# Designing a minibinder against a DinB family protein

The target is a DinB family protein from Peribacillus.

Target sequence: MDSIFKQLQFVRGNTINSVKGLDQNTVGYQPEGFNNHIHWNYGHILTSTEMLLFKLAGKEYKYENQFPFFSGGTKPSGWEGTVATVEELTVALQEQEQRIIDTFKDSLDQSLANPIQLGGRLPLESVRDALTFCIYHEGLHQGTISSLKKVAVVQTV

Starting binder: MIKLDDSDSPESKAIRKALVKKYSKIFDLPEKSEKELLEIALKMKNPTLEEAYERIFRFIFGGDPPQ

This is the structural model for those sequences.
Amino acid sequence: MDSIFKQLQFVRGNTINSVKGLDQNTVGYQPEGFNNHIHWNYGHILTSTEMLLFKLAGKEYKYENQFPFFSGGTKPSGWEGTVATVEELTVALQEQEQRIIDTFKDSLDQSLANPIQLGGRLPLESVRDALTFCIYHEGLHQGTISSLKKVAVVQTV
Amino acid sequence: MIKLDDSDSPESKAIRKALVKKYSKIFDLPEKSEKELLEIALKMKNPTLEEAYERIFRFIFGGDPPQ
């Protein structure tokens, strides 16, 4: 198995562990100065990875009913409808991790059906390019979750 | 005197509209998000093509800064 999948497994495990044991007040707490909260960041990892990897690869993708809640440009203050819970998102993140491995284990170097240029400068042209960026992007949102956890502890004291 | 400020020309705005429509469809952006992205793209003053792409994808995949 290519080492990028071991990296994906490590990063996704850290993501899932980052929200373990948090109650609804904590995951839904939006501190002053933040546009979102832990719940949003957690779901954004799922939906952004689905778009950047499966949708750009021209593969069947899942969770499109959650895109209105977690895609870029969304925020919790605009939520209308049935938003996946943190528990439902954990199940989805575990499913997505396995589906990435099963789908792409022999096709990492294949071209994306829908290549893009992030920021007008970074070409995502292969499945490997997209997965590499997804791992980096997940790490960014893990950092945001970590910061939100620290602020939520202070506010709930 | 001939108007030389074509950076905000109808053609430049049409290109930005087309980019927003293209990537909104690729990434299944909600209608509200697509409208917001369009406003952002059309408010840009004299953007290069690279600047327009960068702003669009920061919206789609960036962590938004605090408001």

All structures and effects on binding described here are computed by a model, and none is measured.

## Threonine in place of Phe27, alanine in place of Ile60

What happens when two hydrophobic side chains shrink, in the binder's first and third helices? Computed binding goes down, so the starting design remains the current lead. Both mutations remove nonpolar surface, but neither design has a reliably predicted position on the target, so no particular contact can be blamed.

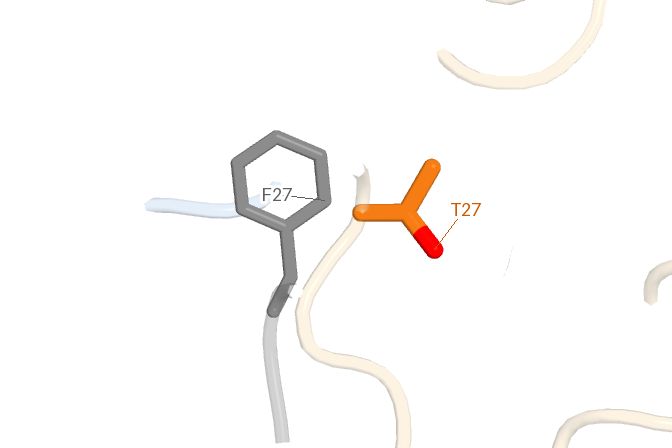
Threonine (orange) in place of binder Phe27 (gray), with the old binder laid onto the new pose; target residues, blue in close-ups, are too distant to appear. Here and below, any dashes link polar atoms that lie close in one sampled model; the text goes by what most predictions agree on, which may be fewer bonds.

## Threonine in place of Phe27, tryptophan in place of Tyr53

How does the same threonine fare alongside a larger ring in the binder's third helix? The calculation disfavors this pair too. Losing Phe27 may be the shared cost, though that mutation is never tested alone and the binding geometry remains uncertain.

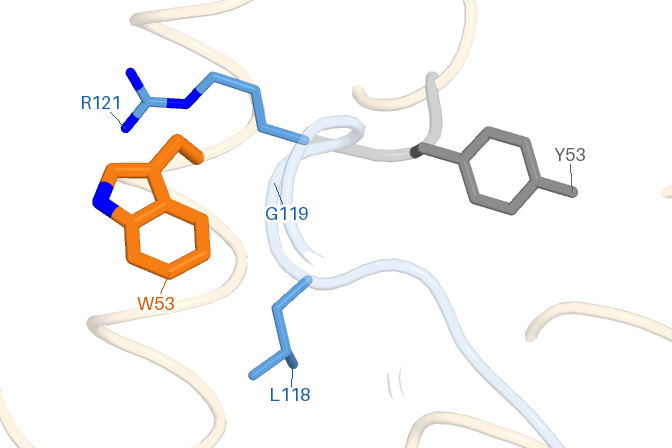
Tryptophan in place of binder Tyr53, with the old binder overlaid on the new pose, near target Leu118, Gly119 and Arg121.

## Leucine in place of Phe57, tryptophan in place of Phe59

What if the binder's third helix loses one aromatic ring and has another enlarged? The variant comes out behind in the prediction. Both positions stay hydrophobic, so shape may matter, but there is no dependable model of the complex to check this against.

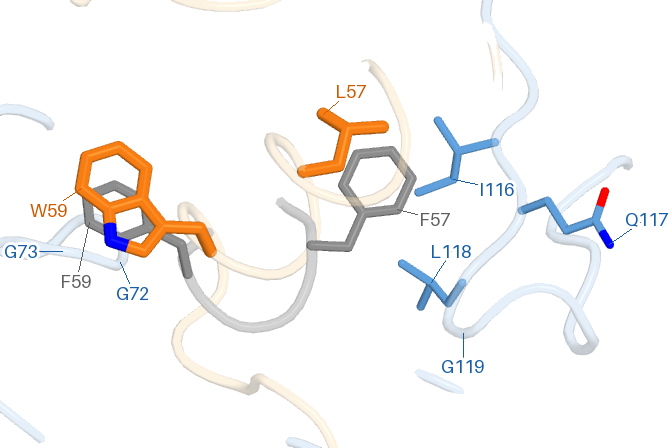
Leucine and tryptophan in place of binder Phe57 and Phe59, with target Gly72, Gly73 and Ile116 through Gly119.

## Serine in place of Phe59, leucine in place of Gln67

Does a small polar residue in the third helix, paired with a hydrophobic end to the binder, help? The pair is predicted to destabilize the complex. Serine gives up the ring and suits helices less well, a plausible cost that the uncertain placement cannot confirm.

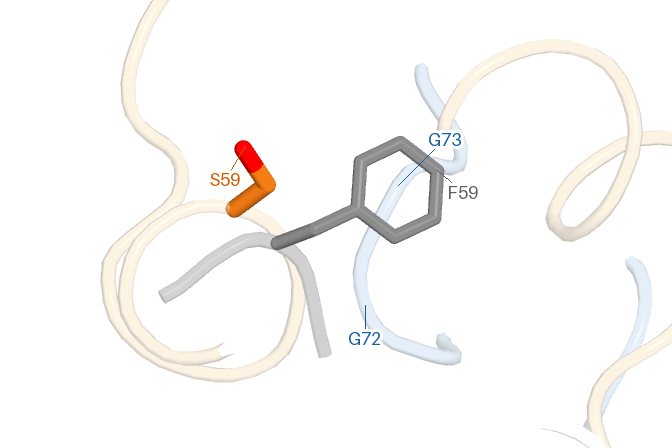
Serine in place of binder Phe59, beside target Gly72 and Gly73.

## Proline in place of Glu54, methionine in place of Phe61

How does the binder respond to these two mutations in its third helix? Computed binding goes down. Proline lacks the backbone hydrogen a helix relies on, and methionine trades a rigid ring for a flexible chain. Either could be responsible, and no trustworthy contacts separate them.

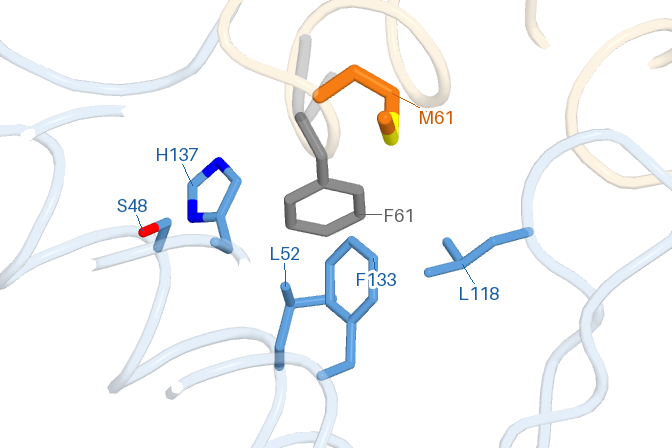
Methionine in place of binder Phe61, among target Ser48, Leu52, Leu118, Phe133 and His137.

## Aspartate in place of Phe27, glutamine in place of Asp64

What comes of adding a negative charge to the binder's first helix and removing one from its tail? The variant is disfavored by the calculation. Its docking is unresolved, but every variant lacking Phe27 has fallen behind, suggesting that small polar residues are poor substitutes there.

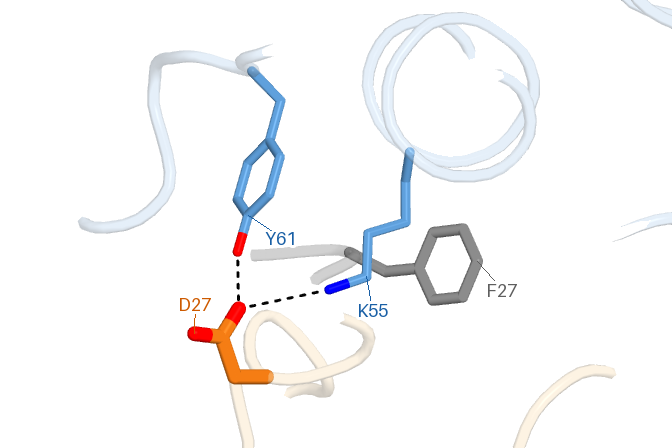
Aspartate in place of binder Phe27, with the old binder overlaid on the new pose, near target Lys55 and Tyr61.

## Tyrosine in place of Phe57, serine in place of Asp64

Does it matter if a ring in the third helix gains a hydroxyl while the binder's tail loses a charge? Computed binding stays about level, and neither mutation is kept. The model still cannot place the binder with confidence.

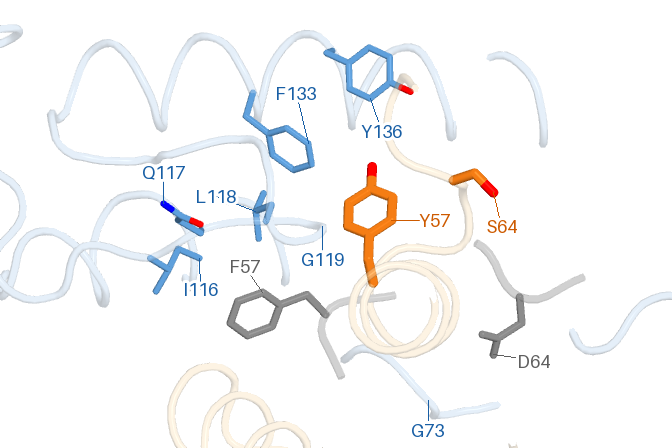
Tyrosine and serine in place of binder Phe57 and Asp64, with target residues including Gly73, Leu118, Phe133 and Tyr136.

## Phenylalanine in place of Glu50

What does exchanging an acid for an aromatic ring do, early in the binder's third helix? The prediction hardly moves, and the starting design stays. The extra hydrophobic surface brings no well-defined way of binding.

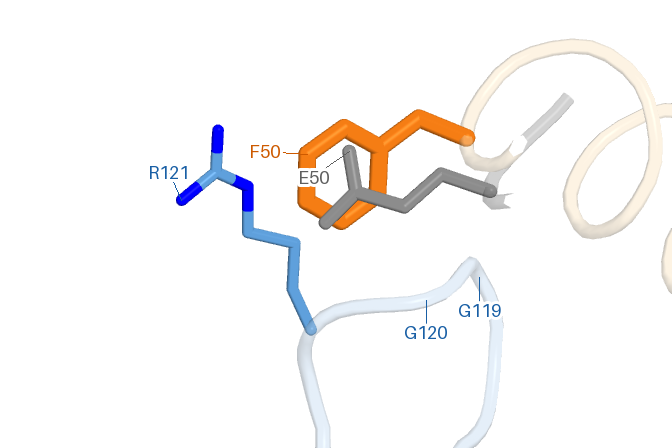
Phenylalanine in place of binder Glu50, near target Gly119, Gly120 and Arg121.

## Histidine in place of both Phe57 and Gln67

How do polar rings fare in the third helix and at the binder's end? The calculation rates them about even with the current lead, so they are not adopted. Histidine can donate or accept hydrogen bonds, but the geometry is too doubtful to identify partners.

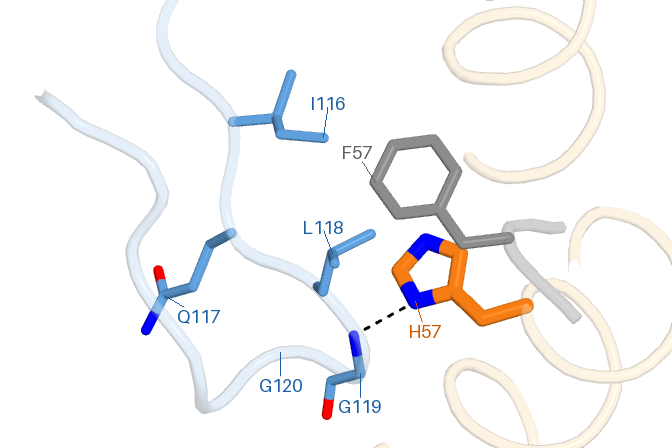
Histidine in place of binder Phe57, alongside target Ile116 through Gly120.

## Leucine in place of Glu54

Does a nonpolar residue that suits helices make a difference at binder position 54? Computed binding is essentially unchanged, and glutamate stays. Its charge seems dispensable in this design, which has no settled position on the target.

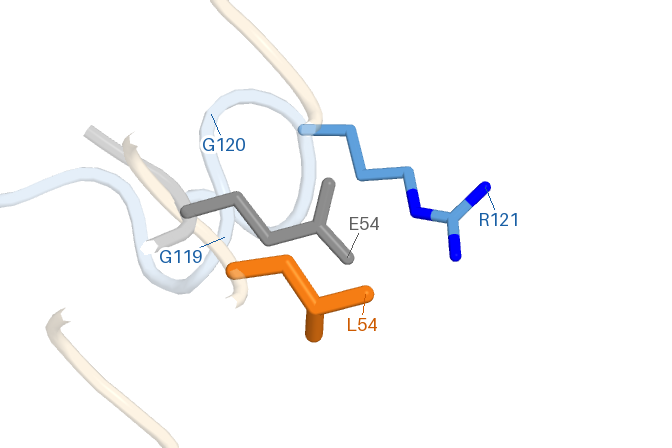
Leucine in place of binder Glu54, near target Gly119, Gly120 and Arg121.

## Leucine in place of Gln67

What does leucine at the binder's end do alone? It is roughly neutral in the prediction, leaves the docking uncertain and is not kept. This points to serine in place of Phe59 as the likelier cost when the two were paired.

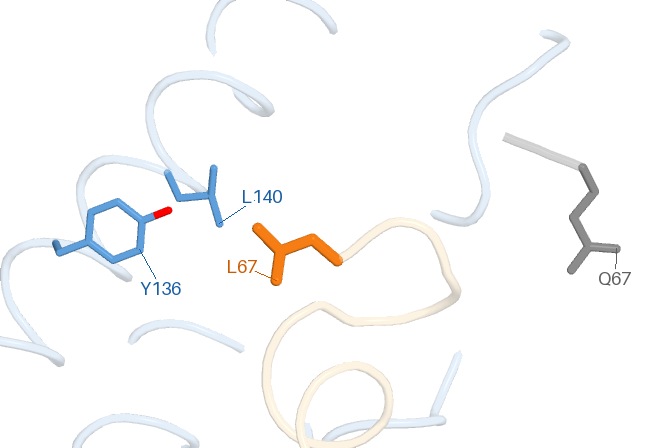
Leucine in place of binder Gln67, with the old binder overlaid on the new pose, near target Tyr136 and Leu140.

## Glutamate in place of Tyr53, tyrosine in place of Phe57

What follows from changing two positions a turn apart on the binder's third helix? Computed binding goes up, and this variant becomes the current lead.

The binder now has a credible position on the target. Its Glu53 lies against target Gly119 and Gly120 and hydrogen bonds to the Gly120 backbone, while its Tyr57 rests against target Leu118, Gly119 and Phe133. Glycines leave their backbone accessible to a carboxylate, and leucine and phenylalanine offer a ring nonpolar surface. Tyr57 made little difference when paired with Ser64, which hints that Glu53 matters, alone or in combination, but neither mutation is isolated.

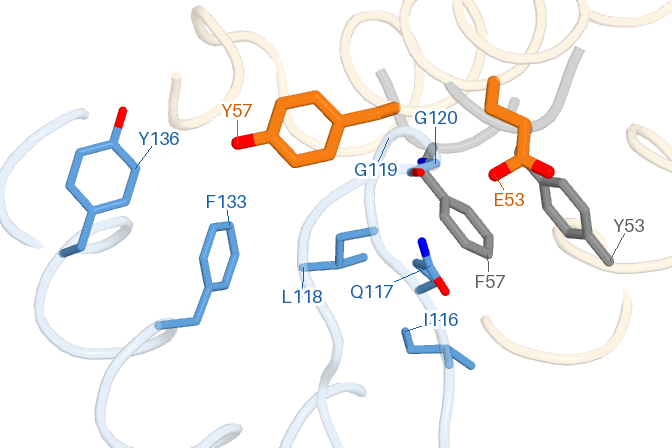
Glutamate and tyrosine in place of binder Tyr53 and Phe57, with target Ile116 through Gly120, Phe133 and Tyr136.

## Alanine in place of Leu29, glutamate in place of Gln67

What if the loop after the binder's first helix loses bulk and its tail gains an acid? Computed binding drops sharply, and both mutations are discarded.

In the current lead, binder Leu29 sits against target Gly72, whereas binder Gln67 has no lasting contact. After the mutations, the binder can no longer be placed reliably. Leu29 may be an anchor that alanine is too short to replace, though the added charge could also contribute.

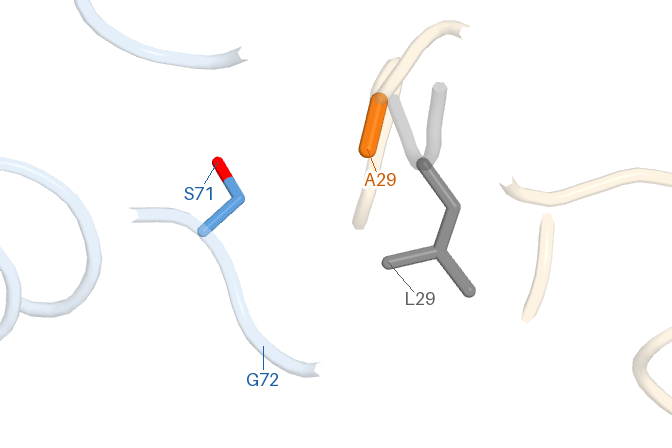
Alanine in place of binder Leu29, beside target Ser71 and Gly72.

## Glutamine in place of Glu50, asparagine in place of Glu54

How do neutral amides compare with acids on the binder's third helix? They are predicted to destabilize the complex, so the glutamates stay.

Both acids form salt bridges with target Arg121. Binder Gln50 still touches that arginine and hydrogen bonds to the backbone of target Gly119, which binder Asn54 only grazes, but the salt bridges are gone. Elsewhere, binder Asp28 gains packing against target Lys55, while binder Pro30 and Ser33 lose their contacts with target Thr74 and Gly73. Charge pairing probably matters now that the binder is seated, although Glu54 seemed dispensable in the starting design.

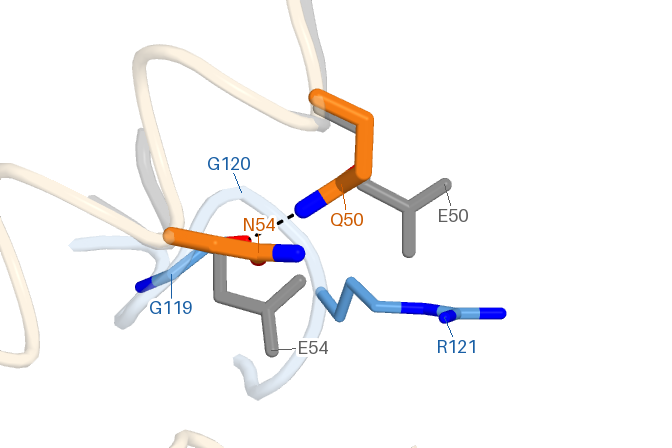
Glutamine and asparagine in place of binder Glu50 and Glu54, with target Gly119, Gly120 and Arg121.

## Serine in place of Ala18, asparagine in place of Asp28

What is the effect of adding a hydroxyl to the binder's first helix and removing a charge from the following loop? The variant comes out ahead in the prediction, and both mutations carry forward.

Binder position 18 makes no consistent target contact in either form. Binder Asp28 touches target Met51 and Phe67, with a salt bridge to target Lys55 and a hydrogen bond to target Tyr61. Asn28 keeps the Met51 contact and hydrogen bonds to both Lys55 and Tyr61. A neutral amide may be easier to bury in this partly nonpolar patch, though an indirect effect of Ser18 cannot be excluded.

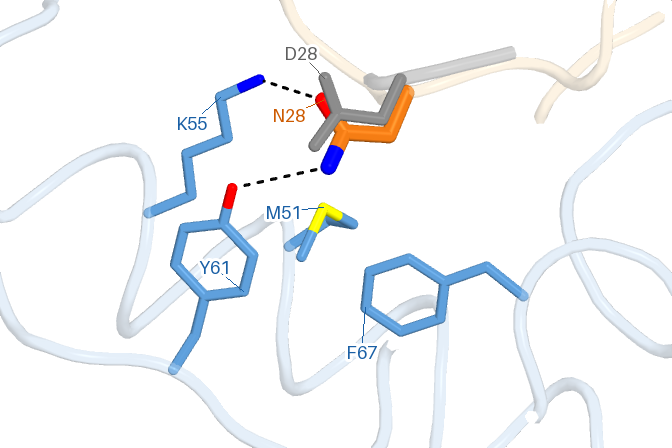
Asparagine in place of binder Asp28, among target Met51, Lys55, Tyr61 and Phe67.

## Leucine in place of Gly62

What happens when a side chain appears just beyond the binder's third helix? The mutation is predicted to stabilize the complex and joins the current lead.

Binder Gly62 only brushes target Leu140, and leucine makes similarly light contact with target His137, Leu140 and His141. Meanwhile, the backbone of binder Phe61 gains a hydrogen bond to target His44. Because leucine is less flexible than glycine, the benefit may come more from steadying the neighboring backbone than from direct packing.

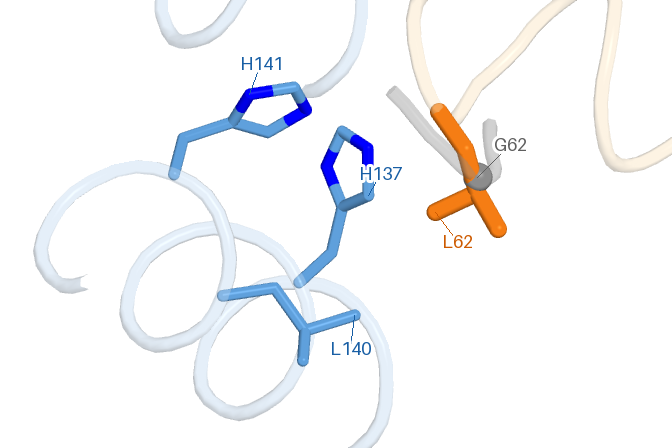
Leucine in place of binder Gly62, near target His137, Leu140 and His141.

## Glutamate in place of Asn28, tyrosine in place of Glu53

How does the binder fare with an acid at loop position 28 and its original ring at position 53? Computed binding goes down, and the current lead stands.

Binder Asn28 hydrogen bonds to target Lys55, Tyr61 and, in this lead, Glu64. Glu28 forms a salt bridge with Lys55 and keeps the Tyr61 bond, but loses Glu64, which may repel it. Binder Tyr53 lies against target Gly119 and Gly120 without glutamate's hydrogen bond to the backbone.

Elsewhere, binder Tyr23 and Phe27 gain packing, binder Pro30 leaves target Ser71, and binder Phe61 loses its contacts with target His44 and Ser48. Either mutation could be the cause, and a new salt bridge evidently guarantees no predicted gain.

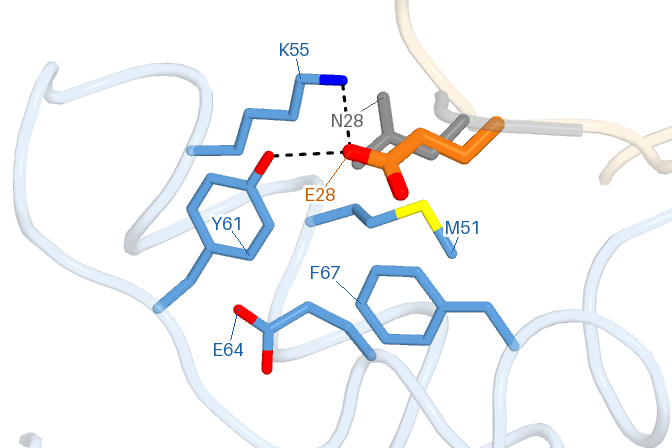
Glutamate in place of binder Asn28, among target Met51, Lys55, Tyr61, Glu64 and Phe67.

## Valine in place of Ala52, alanine in place of Pro65

What results from more bulk in the binder's third helix and more freedom in its tail? The calculation favors the pair, making this variant the current lead.

Binder position 52 has no persistent target contact before or after. Binder Pro65 rests against target Asn35 and Lys75, while alanine only skims those residues and target Gly73. However, hydrogen bonds appear between the backbone of binder Ile60 and target His44, and between binder Gln67 and target Ser77. Removing proline may let the tail settle differently, or valine may adjust the binder's own packing.

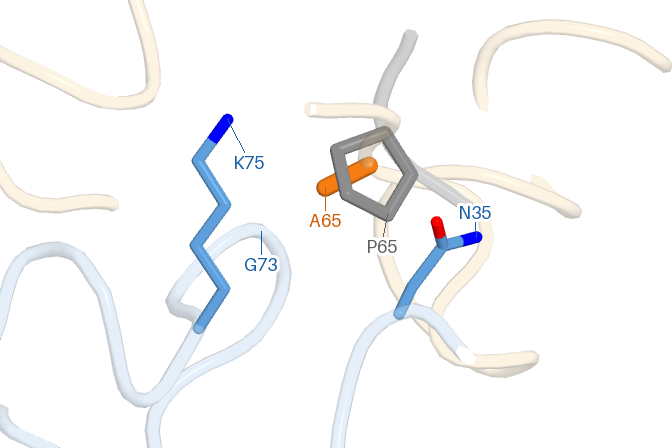
Alanine in place of binder Pro65, near target Asn35, Gly73 and Lys75.

## The resulting design

This last variant is the best overall, far ahead of the start in the prediction and with a confidently modelled interface. Its new residues are Ser18, Asn28, Val52, Glu53, Tyr57, Leu62 and Ala65.

Final binder: MIKLDDSDSPESKAIRKSLVKKYSKIFNLPEKSEKELLEIALKMKNPTLEEVEERIYRFIFLGDAPQ

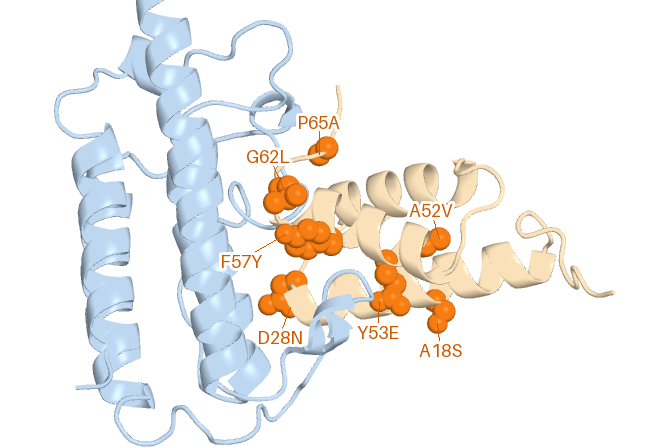
The whole final complex, with the target pale blue, the binder pale orange and side chains that differ from the start as orange spheres.

## What this target wants from a binder

The predictions favor aromatic side chains against the target's nonpolar surface. Binder Phe27 meets target Leu52 and Ile116, binder Tyr57 meets target Leu118 and Phe133, and binder Phe61 fits among target Ser48, Leu52, Leu118 and His137.

Around these, they favor carefully placed polar groups. Acids at binder positions 50 and 54 pair with target Arg121, binder Glu36 pairs with target Lys75, and binder Glu53 lies against target Gly119 and Gly120. Binder position 28 appears to suit a neutral amide, which can hydrogen bond to both Lys55 and Glu64 on the target.

Backbone fit also carries the modelled interface. Binder Leu29, Pro30, Ser33 and Phe59 line the target loop from Ser71 to Thr74. The backbone of binder Ile60 bonds to target His44, and that of binder Phe61 to target His44, His137 and His141, an arrangement that leucine at binder position 62 may support.

The predictions argue against shrinking binder Phe27 or Leu29, neutralizing the acids facing target Arg121, putting proline in the binder's third helix, or disturbing its run of Phe59, Ile60 and Phe61. These cautions come from paired mutations, so each position's share remains an inference.